# Fitting an antibody Fv to a DUF4878 protein

This site posed a problem of mixed chemistry: a binder had to cover aromatic and aliphatic side chains while satisfying nearby carboxylates, which are costly to remove from water without a polar partner. The target was a DUF4878 domain-containing protein from Bacteroidota.

Target sequence: MKKLNLYPYCAAVLVFIFLSCDSESTIDNATSFDSKISDFSDEPATKHVNFNHPVKVVESVFEAARTYNLEILNNLCDPFGENNDASRKICELSDDEIDIFVHEFSEGMILDNVMIKGDTARVPIRYGINGDKESIITLIKREKKWFILNF

Starting Fv: VH: QVQLVESGPALVKPTQTLTLTCSFSGFPLNVERIALSWIRQPPGKALEWLALIDHDDDKDYSSSLKTRLTISKDTSKSQVVLTMTNMDPVDTATYYCARIWIYGSPKYARLNLWGRGTLVTVSS VL: QPVLTQPPSASGTPGQRVTISCSGSSSNIGSFAVSWYQQVPGTAPKLLIYGNSKRRSGVPDRFSGSKSATSASLAISGLQSEDEADYYCAANDSSLSLATVFGGGTKLTVL

Predicted complex (target, then binder):
Amino acid sequence: MKKLNLYPYCAAVLVFIFLSCDSESTIDNATSFDSKISDFSDEPATKHVNFNHPVKVVESVFEAARTYNLEILNNLCDPFGENNDASRKICELSDDEIDIFVHEFSEGMILDNVMIKGDTARVPIRYGINGDKESIITLIKREKKWFILNF
Amino acid sequence: QVQLVESGPALVKPTQTLTLTCSFSGFPLNVERIALSWIRQPPGKALEWLALIDHDDDKDYSSSLKTRLTISKDTSKSQVVLTMTNMDPVDTATYYCARIWIYGSPKYARLNLWGRGTLVTVSS
Amino acid sequence: QPVLTQPPSASGTPGQRVTISCSGSSSNIGSFAVSWYQQVPGTAPKLLIYGNSKRRSGVPDRFSGSKSATSASLAISGLQSEDEADYYCAANDSSLSLATVFGGGTKLTVL
Repeated sequence: MKKLNLYPYCAAVLVFIFLSCDSESTIDNATSFDSKISDFSDEPATKHVNFNHPVKVVESVFEAARTYNLEILNNLCDPFGENNDASRKICELSDDEIDIFVHEFSEGMILDNVMIKGDTARVPIRYGINGDKESIITLIKREKKWFILNF
Repeated sequence: QVQLVESGPALVKPTQTLTLTCSFSGFPLNVERIALSWIRQPPGKALEWLALIDHDDDKDYSSSLKTRLTISKDTSKSQVVLTMTNMDPVDTATYYCARIWIYGSPKYARLNLWGRGTLVTVSS
Repeated sequence: QPVLTQPPSASGTPGQRVTISCSGSSSNIGSFAVSWYQQVPGTAPKLLIYGNSKRRSGVPDRFSGSKSATSASLAISGLQSEDEADYYCAANDSSLSLATVFGGGTKLTVL
């Protein structure tokens, strides 16, 4: 299947950062390409993101870059909106910034000395086109799920 | 550098076959979210979609031109090739290569990168 | 013939608001997000508005897009001379999979 479904999102208390409840837009008729449309999943765009672990959330940023699956980025940020400007820019990536983001993060890696204390985590990373940049991603736990707070 | 560059003949005689090459750089064409399209524009007229090819080699063609068009890709050369048979003076146009980006699903697909275009004149 | 219908021309004076309409059907605009492309004469088109109403980075907020049922609209407030260009609406069509159907284009003149 070459086409992707949008998961219809229905309200729950913690889905404020999901896209609004949006029905799968199915393309109607069965042709060779159209018949593949019926294989579209109803799953949310973030179904493969492991929100239970701060390292897995950071890995999802790198995987998104490698696959151009950038629609998930909007849901990785703090649902309470306490992101700094740098992290918000990643979560709300503009169309003209996608190639820069992919080049900066597709070969990103997590470094030693990940620190998890209570509801906060600090995940050191190396990134950049030539692996020449380092940063610490700060995450916060909300309702047993981890979200990116600061870059 | 992220870009698309169209190349091919500037002049083609009626009945000849046109071959256009789109060279892409700075992004892959083997990921689900990316496809590549050809669009043309006769002088002073509207944009007309011609063909597309996606990561899995699935193809679509303009229904009115389908019997004349063939699209293919060579990922080892980072190229997509369009062939159009039986050219006629009415096919004189600027031919563009453009990238389709699929944000989530085809519902939100858009052409977020364009080449500069190449003018093809069909004349005796 | 273009699948989507746009007025062939529009005009305004500096500072005014101009609206460009785009009419389609349930198989395209009614089902798919609308994009708008700006084409300055002698150059390739570039994406201006996507997702019905979202601006690309660097596009002034005086450009706005909207959609209602099977019609879309591009509005330009505070019109400036550099806004003089051709404007195309576009969407996918359910009969064509990932293929883009375009409007006929609107030549905007700033008087």

All structures and binding changes were computed, and none was checked by measurement. The prefixes H: and L: mark the binder's heavy and light chains, and unprefixed residues belong to the target. Numbering is sequential along each chain. Each trial made one mutation in the parent, the best design up to that point.

## Trial 1. Leucine in place of H:Ser105

H:Ser105, in CDR-H3, only grazed the target's Leu4, Asn5 and Leu6. As a result of the leucine mutation, predicted affinity fell, and the parent was kept. The binder shifted, and the leucine found no lasting contact, so it may have added hydrophobic surface with nowhere to bury it.

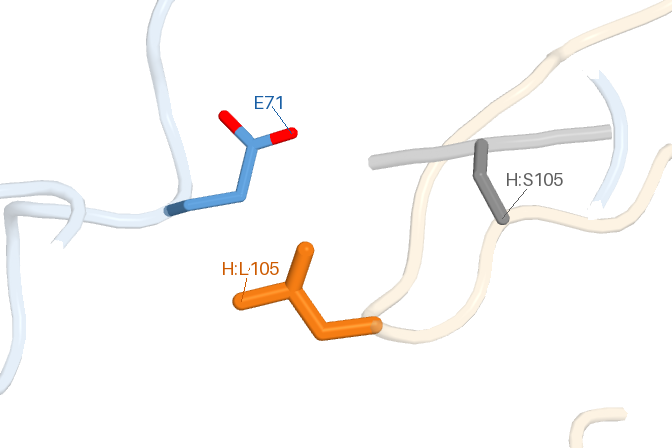
Leucine (orange) in place of H:Ser105 (gray), with target Glu71 (blue) and the old binder laid onto the new pose. Only one of the repeated predictions is pictured each time, with dashes for its possible hydrogen bonds; the text goes by what most predictions agree on, which may be fewer bonds.

## Trial 2. Histidine in place of H:Tyr103

H:Tyr103, also in CDR-H3, rested against the target's Glu71. Set against the parent, the histidine variant was predicted to bind tighter, and it became the new parent. Histidine still lay against Glu71 in an adjusted pose. A smaller polar ring may have suited that acidic neighbour, though the contact itself did not explain the gain.

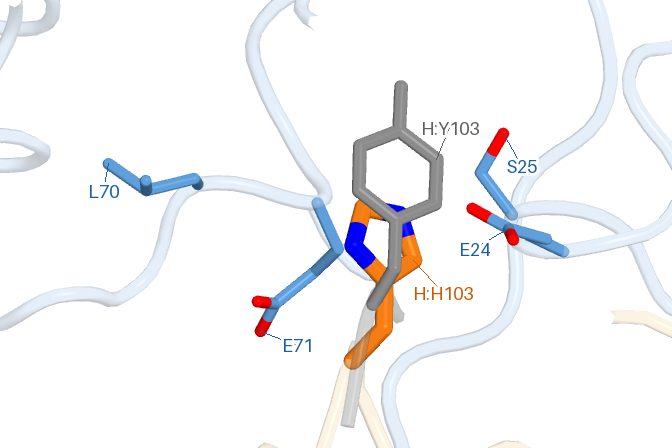
Histidine in place of H:Tyr103, with target Glu24, Ser25, Leu70 and Glu71.

## Trial 3. Serine in place of H:Lys107

H:Lys107 of CDR-H3 had no consistent partner on the target. With serine, modelled binding went down sharply, and lysine stayed. The serine hydrogen-bonded to Glu71 and H:His103 reached Leu70, but in the altered pose H:Arg33 left Tyr68 and H:Asn112 lost its hydrogen bond to Asp95. Lysine may have supported the loop's shape or offered favorable charge near an acidic surface.

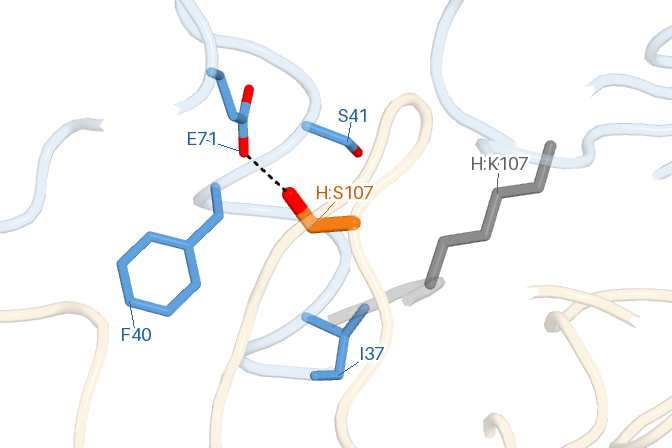
Serine in place of H:Lys107, with target Ile37, Phe40, Ser41 and Glu71 and the old binder laid onto the new pose.

## Trial 4. Tyrosine in place of H:Ile34

H:Ile34, in CDR-H1, sat against the target's Tyr68. Tyrosine here seemed to hurt predicted binding badly and was dropped. The variant could not be placed reliably on the target, leaving its contacts unknown. Plausibly, the long, rigid ring did not fit the space isoleucine had filled beside Tyr68.

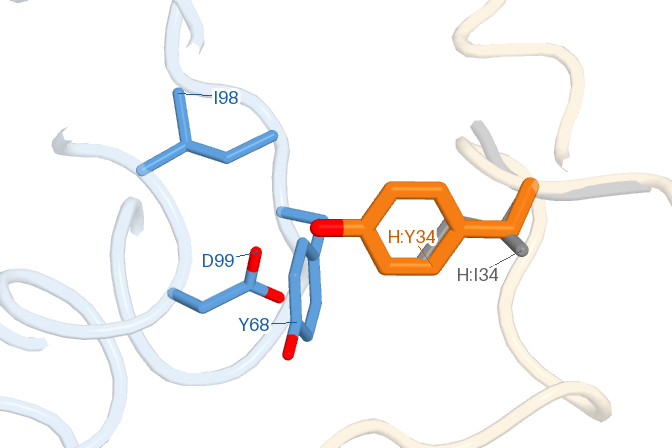
Tyrosine in place of H:Ile34, laid onto the parent's pose, with target Tyr68, Ile98 and Asp99.

## Trial 5. Proline in place of L:Ser31

L:Ser31, in CDR-L1, made no persistent contact with the target. Computed affinity was essentially neither gained nor lost with proline, and the parent stood. The pose moved, but proline did not engage the target either. Its backbone restraint was apparently tolerated here.

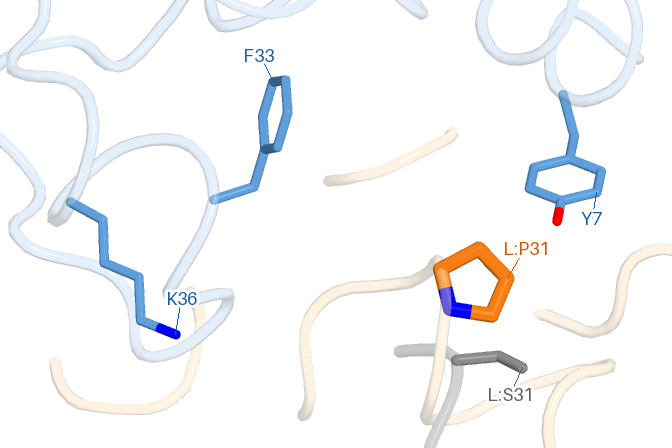
Proline in place of L:Ser31, with target Tyr7, Phe33 and Lys36.

## Trial 6. Methionine in place of L:Ser97

L:Ser97 of CDR-L3 likewise lacked a regular target partner. The methionine variant and the parent were predicted to bind about equally, so serine remained. Even this longer side chain found nothing to settle against, suggesting that the position lay outside the working interface.

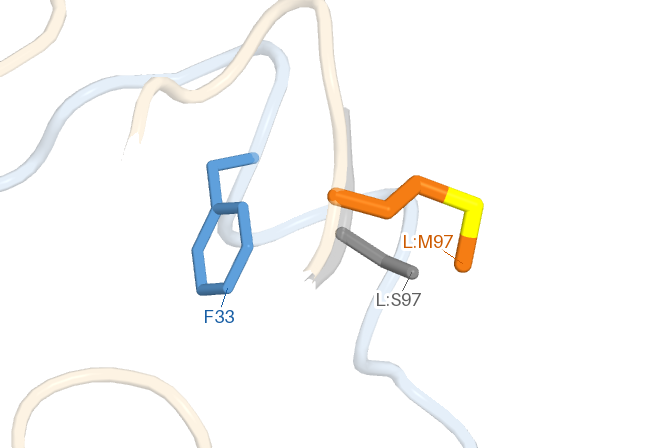
Methionine in place of L:Ser97, with target Phe33 and the old binder laid onto the new pose.

## Trial 7. Glycine in place of L:Ser57

In the parent, L:Ser57 of CDR-L2 only brushed the target's Ser94 and Asp96. With glycine, predicted binding went up, and the mutation was carried forward alongside H:His103. The glycine backbone hydrogen-bonded to Ser94 and Asp96, as the serine's had in the starting design, and L:Tyr50 gained a hydrogen bond to the Asp95 backbone. Lacking a side chain, glycine probably let the loop sit closer or adopt a more suitable backbone geometry.

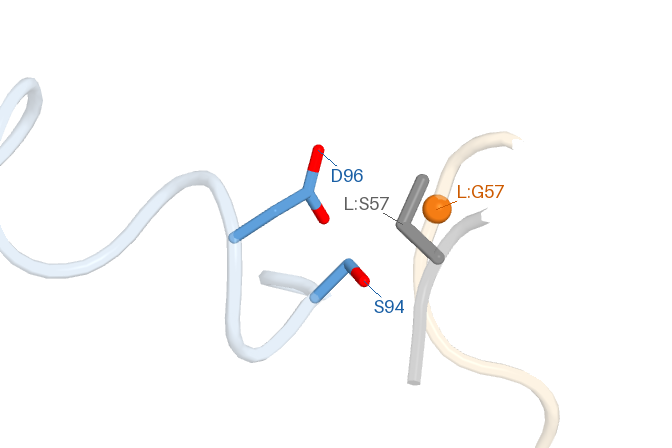
Glycine in place of L:Ser57, with target Ser94 and Asp96.

## Trial 8. Tyrosine in place of H:Trp101

H:Trp101, in CDR-H3, covered a hydrophobic target patch formed by Tyr68, Leu70 and Ile98. Tyrosine appeared to help modelled binding, and this variant became the parent. It kept that packing and added a hydrogen bond to the Tyr68 backbone. As the pose adjusted, H:Val31 met Thr67 and L:Arg56 formed a salt bridge with Asp95. The likely advantage was a ring that still covered the patch while its hydroxyl satisfied a polar backbone group.

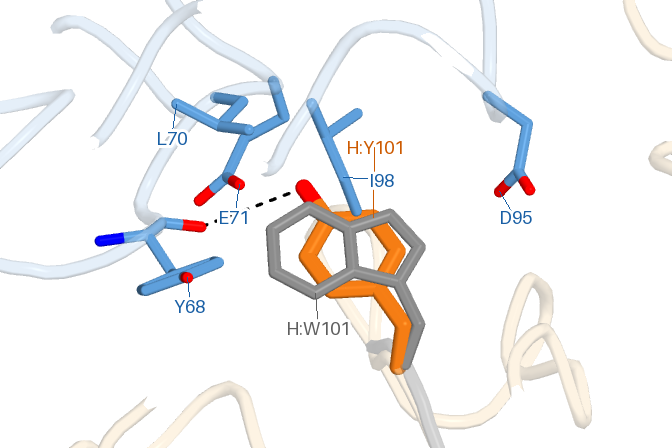
Tyrosine in place of H:Trp101, with target Tyr68, Leu70, Glu71, Asp95 and Ile98 and the old binder laid onto the new pose.

## Trial 9. Threonine in place of H:Ser105

By now H:Ser105 made a glancing contact with the target's Phe40. The threonine mutation left predicted affinity about where it was and was not adopted. Like leucine earlier, threonine formed no stable contact. A small polar residue may have been easier to leave exposed, although the two mutations were made in different parents.

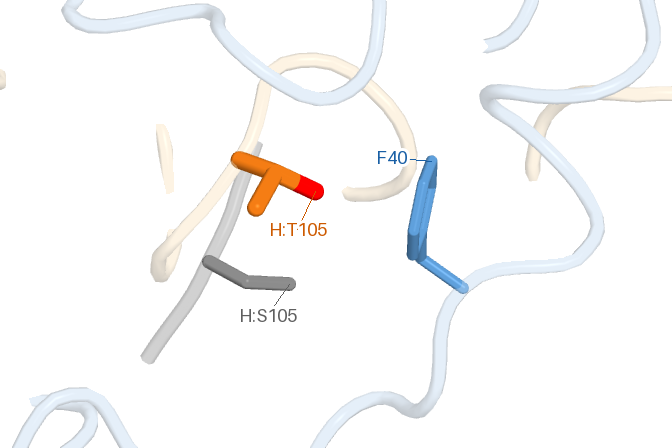
Threonine in place of H:Ser105, with target Phe40.

## Trial 10. Serine in place of L:Arg56

L:Arg56, in CDR-L2, formed a salt bridge with the target's Asp95 and leaned on Asp96. Compared with the parent, the serine variant was predicted to bind more weakly, so arginine was retained. Serine held neither contact, and neighbouring L:Gly57 lost its backbone hydrogen bond to Ser94. Arginine's reach and positive charge probably helped anchor the loop on this acidic stretch.

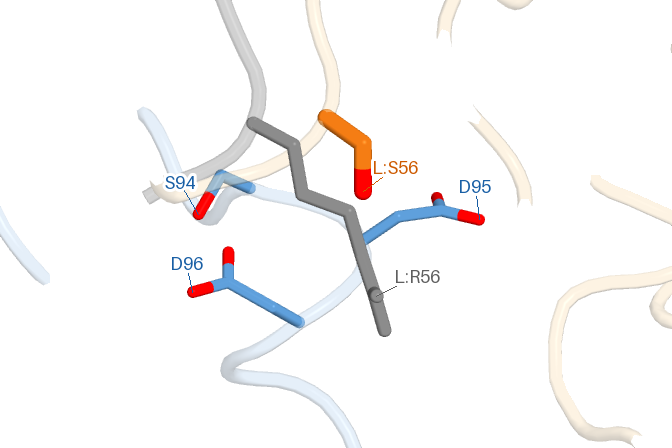
Serine in place of L:Arg56, with target Ser94, Asp95 and Asp96.

## Trial 11. Tryptophan in place of H:Tyr61

H:Tyr61 of CDR-H2 had no sustained contact with the target. With tryptophan, computed binding more or less stayed put, and the parent was unchanged. The larger ring also went without a target partner, so its extra surface presumably had little to contribute.

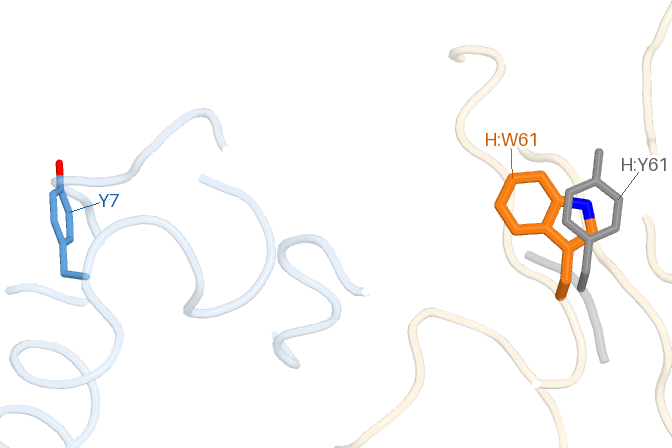
Tryptophan in place of H:Tyr61, with target Tyr7.

## Trial 12. Tryptophan in place of H:Glu32

H:Glu32, in CDR-H1, lay against the target's Phe40. Tryptophan seemed to hurt binding in the prediction and was set aside. It no longer met Phe40 and merely skimmed Glu71. H:Arg33 gained a hydrogen bond to the Tyr68 backbone, while H:Tyr101 lost its own. The bulky ring may have pushed the binder into a less favorable arrangement around Tyr68.

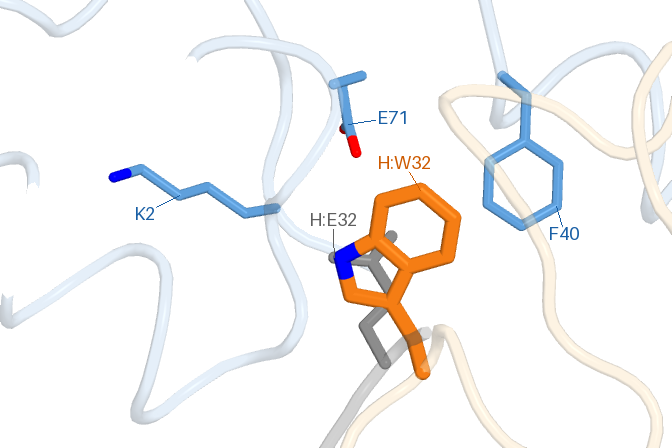
Tryptophan in place of H:Glu32, with target Lys2, Phe40 and Glu71.

## Trial 13. Threonine in place of L:Ser95

L:Ser95, in CDR-L3, did not engage the target consistently. Threonine brought no real gain or loss of expected affinity, and serine was kept. The added methyl group found no partner, which fitted the earlier suggestion that this part of CDR-L3 was peripheral.

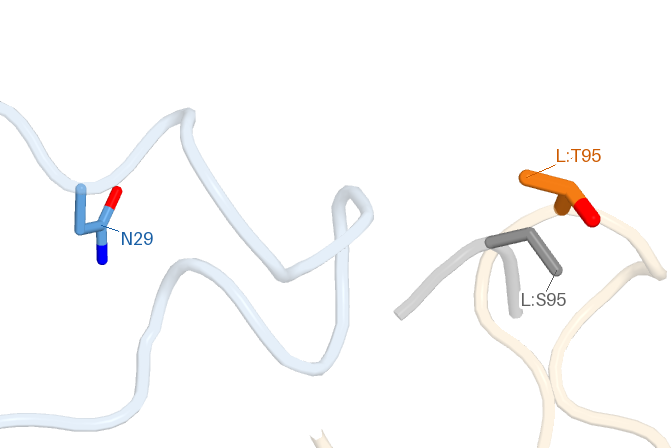
Threonine in place of L:Ser95, with target Asn29.

## Trial 14. Leucine in place of H:Val31

H:Val31 of CDR-H1 nestled against the target's Thr67 and Tyr68. The leucine variant was modelled to bind about as well as the parent, which stayed in place. Leucine touched the same residues, while H:Phe27 took over from H:Pro28 against Tyr68. This looked like an even exchange of hydrophobic packing.

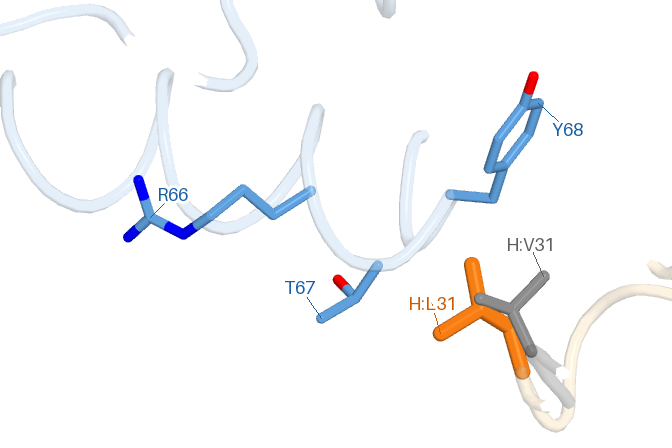
Leucine in place of H:Val31, with target Arg66, Thr67 and Tyr68.

## Trial 15. Leucine in place of H:Tyr61

H:Tyr61 still had no firm contact with the target. With leucine, predicted binding held roughly level, and tyrosine remained. Leucine made no lasting contact either. Since both enlarging and removing the ring had little effect, this side chain probably mattered little to the interface.

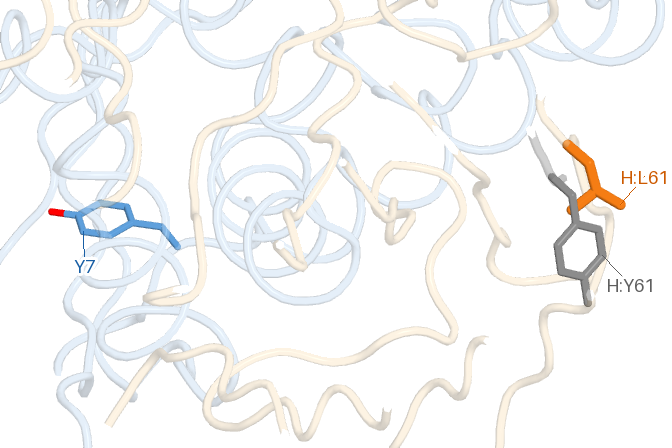
Leucine in place of H:Tyr61, with target Tyr7.

## The resulting design

The best design carried histidine in place of H:Tyr103, glycine in place of L:Ser57 and tyrosine in place of H:Trp101. It was predicted to bind far better than the starting Fv, and its interface was modelled with confidence.

Final Fv: VH: QVQLVESGPALVKPTQTLTLTCSFSGFPLNVERIALSWIRQPPGKALEWLALIDHDDDKDYSSSLKTRLTISKDTSKSQVVLTMTNMDPVDTATYYCARIYIHGSPKYARLNLWGRGTLVTVSS VL: QPVLTQPPSASGTPGQRVTISCSGSSSNIGSFAVSWYQQVPGTAPKLLIYGNSKRRGGVPDRFSGSKSATSASLAISGLQSEDEADYYCAANDSSLSLATVFGGGTKLTVL

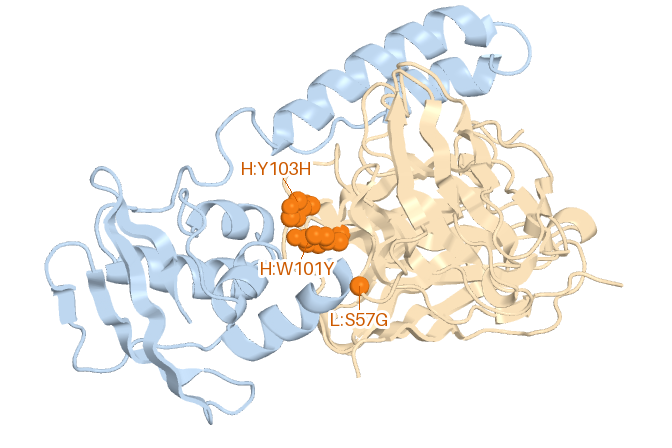
The final complex, with the target pale blue, the binder pale orange and the side chains that differ from the start as orange spheres.

## What this target wanted from a binder

Around the target's Tyr68, the predictions favored fit over bulk. Tyrosine at H:101 combined hydrophobic packing with a hydrogen bond to the backbone, isoleucine was strongly preferred to tyrosine at H:34, and H:31 accepted valine or leucine.

Along the target's Ser94 to Asp96, they favored a long cationic side chain at L:56 and glycine at L:57. Beside Glu71, histidine was preferred to tyrosine at H:103. H:Arg33, H:Arg99 and H:Arg110 paired with Glu71, Asp99 and Asp95 respectively in the final model, though no trial mutated them.

The predictions disfavored large aromatics at H:32 and H:34, leucine over a small polar residue at H:105, and serine for either L:Arg56 or H:Lys107, even though that lysine had no direct partner. The mutations at H:61, L:31, L:95 and L:97 offered little. Because poses shifted even in neutral trials, a new contact alone was a poor guide: the favored designs kept both the packing around Tyr68 and the polar network around Asp95.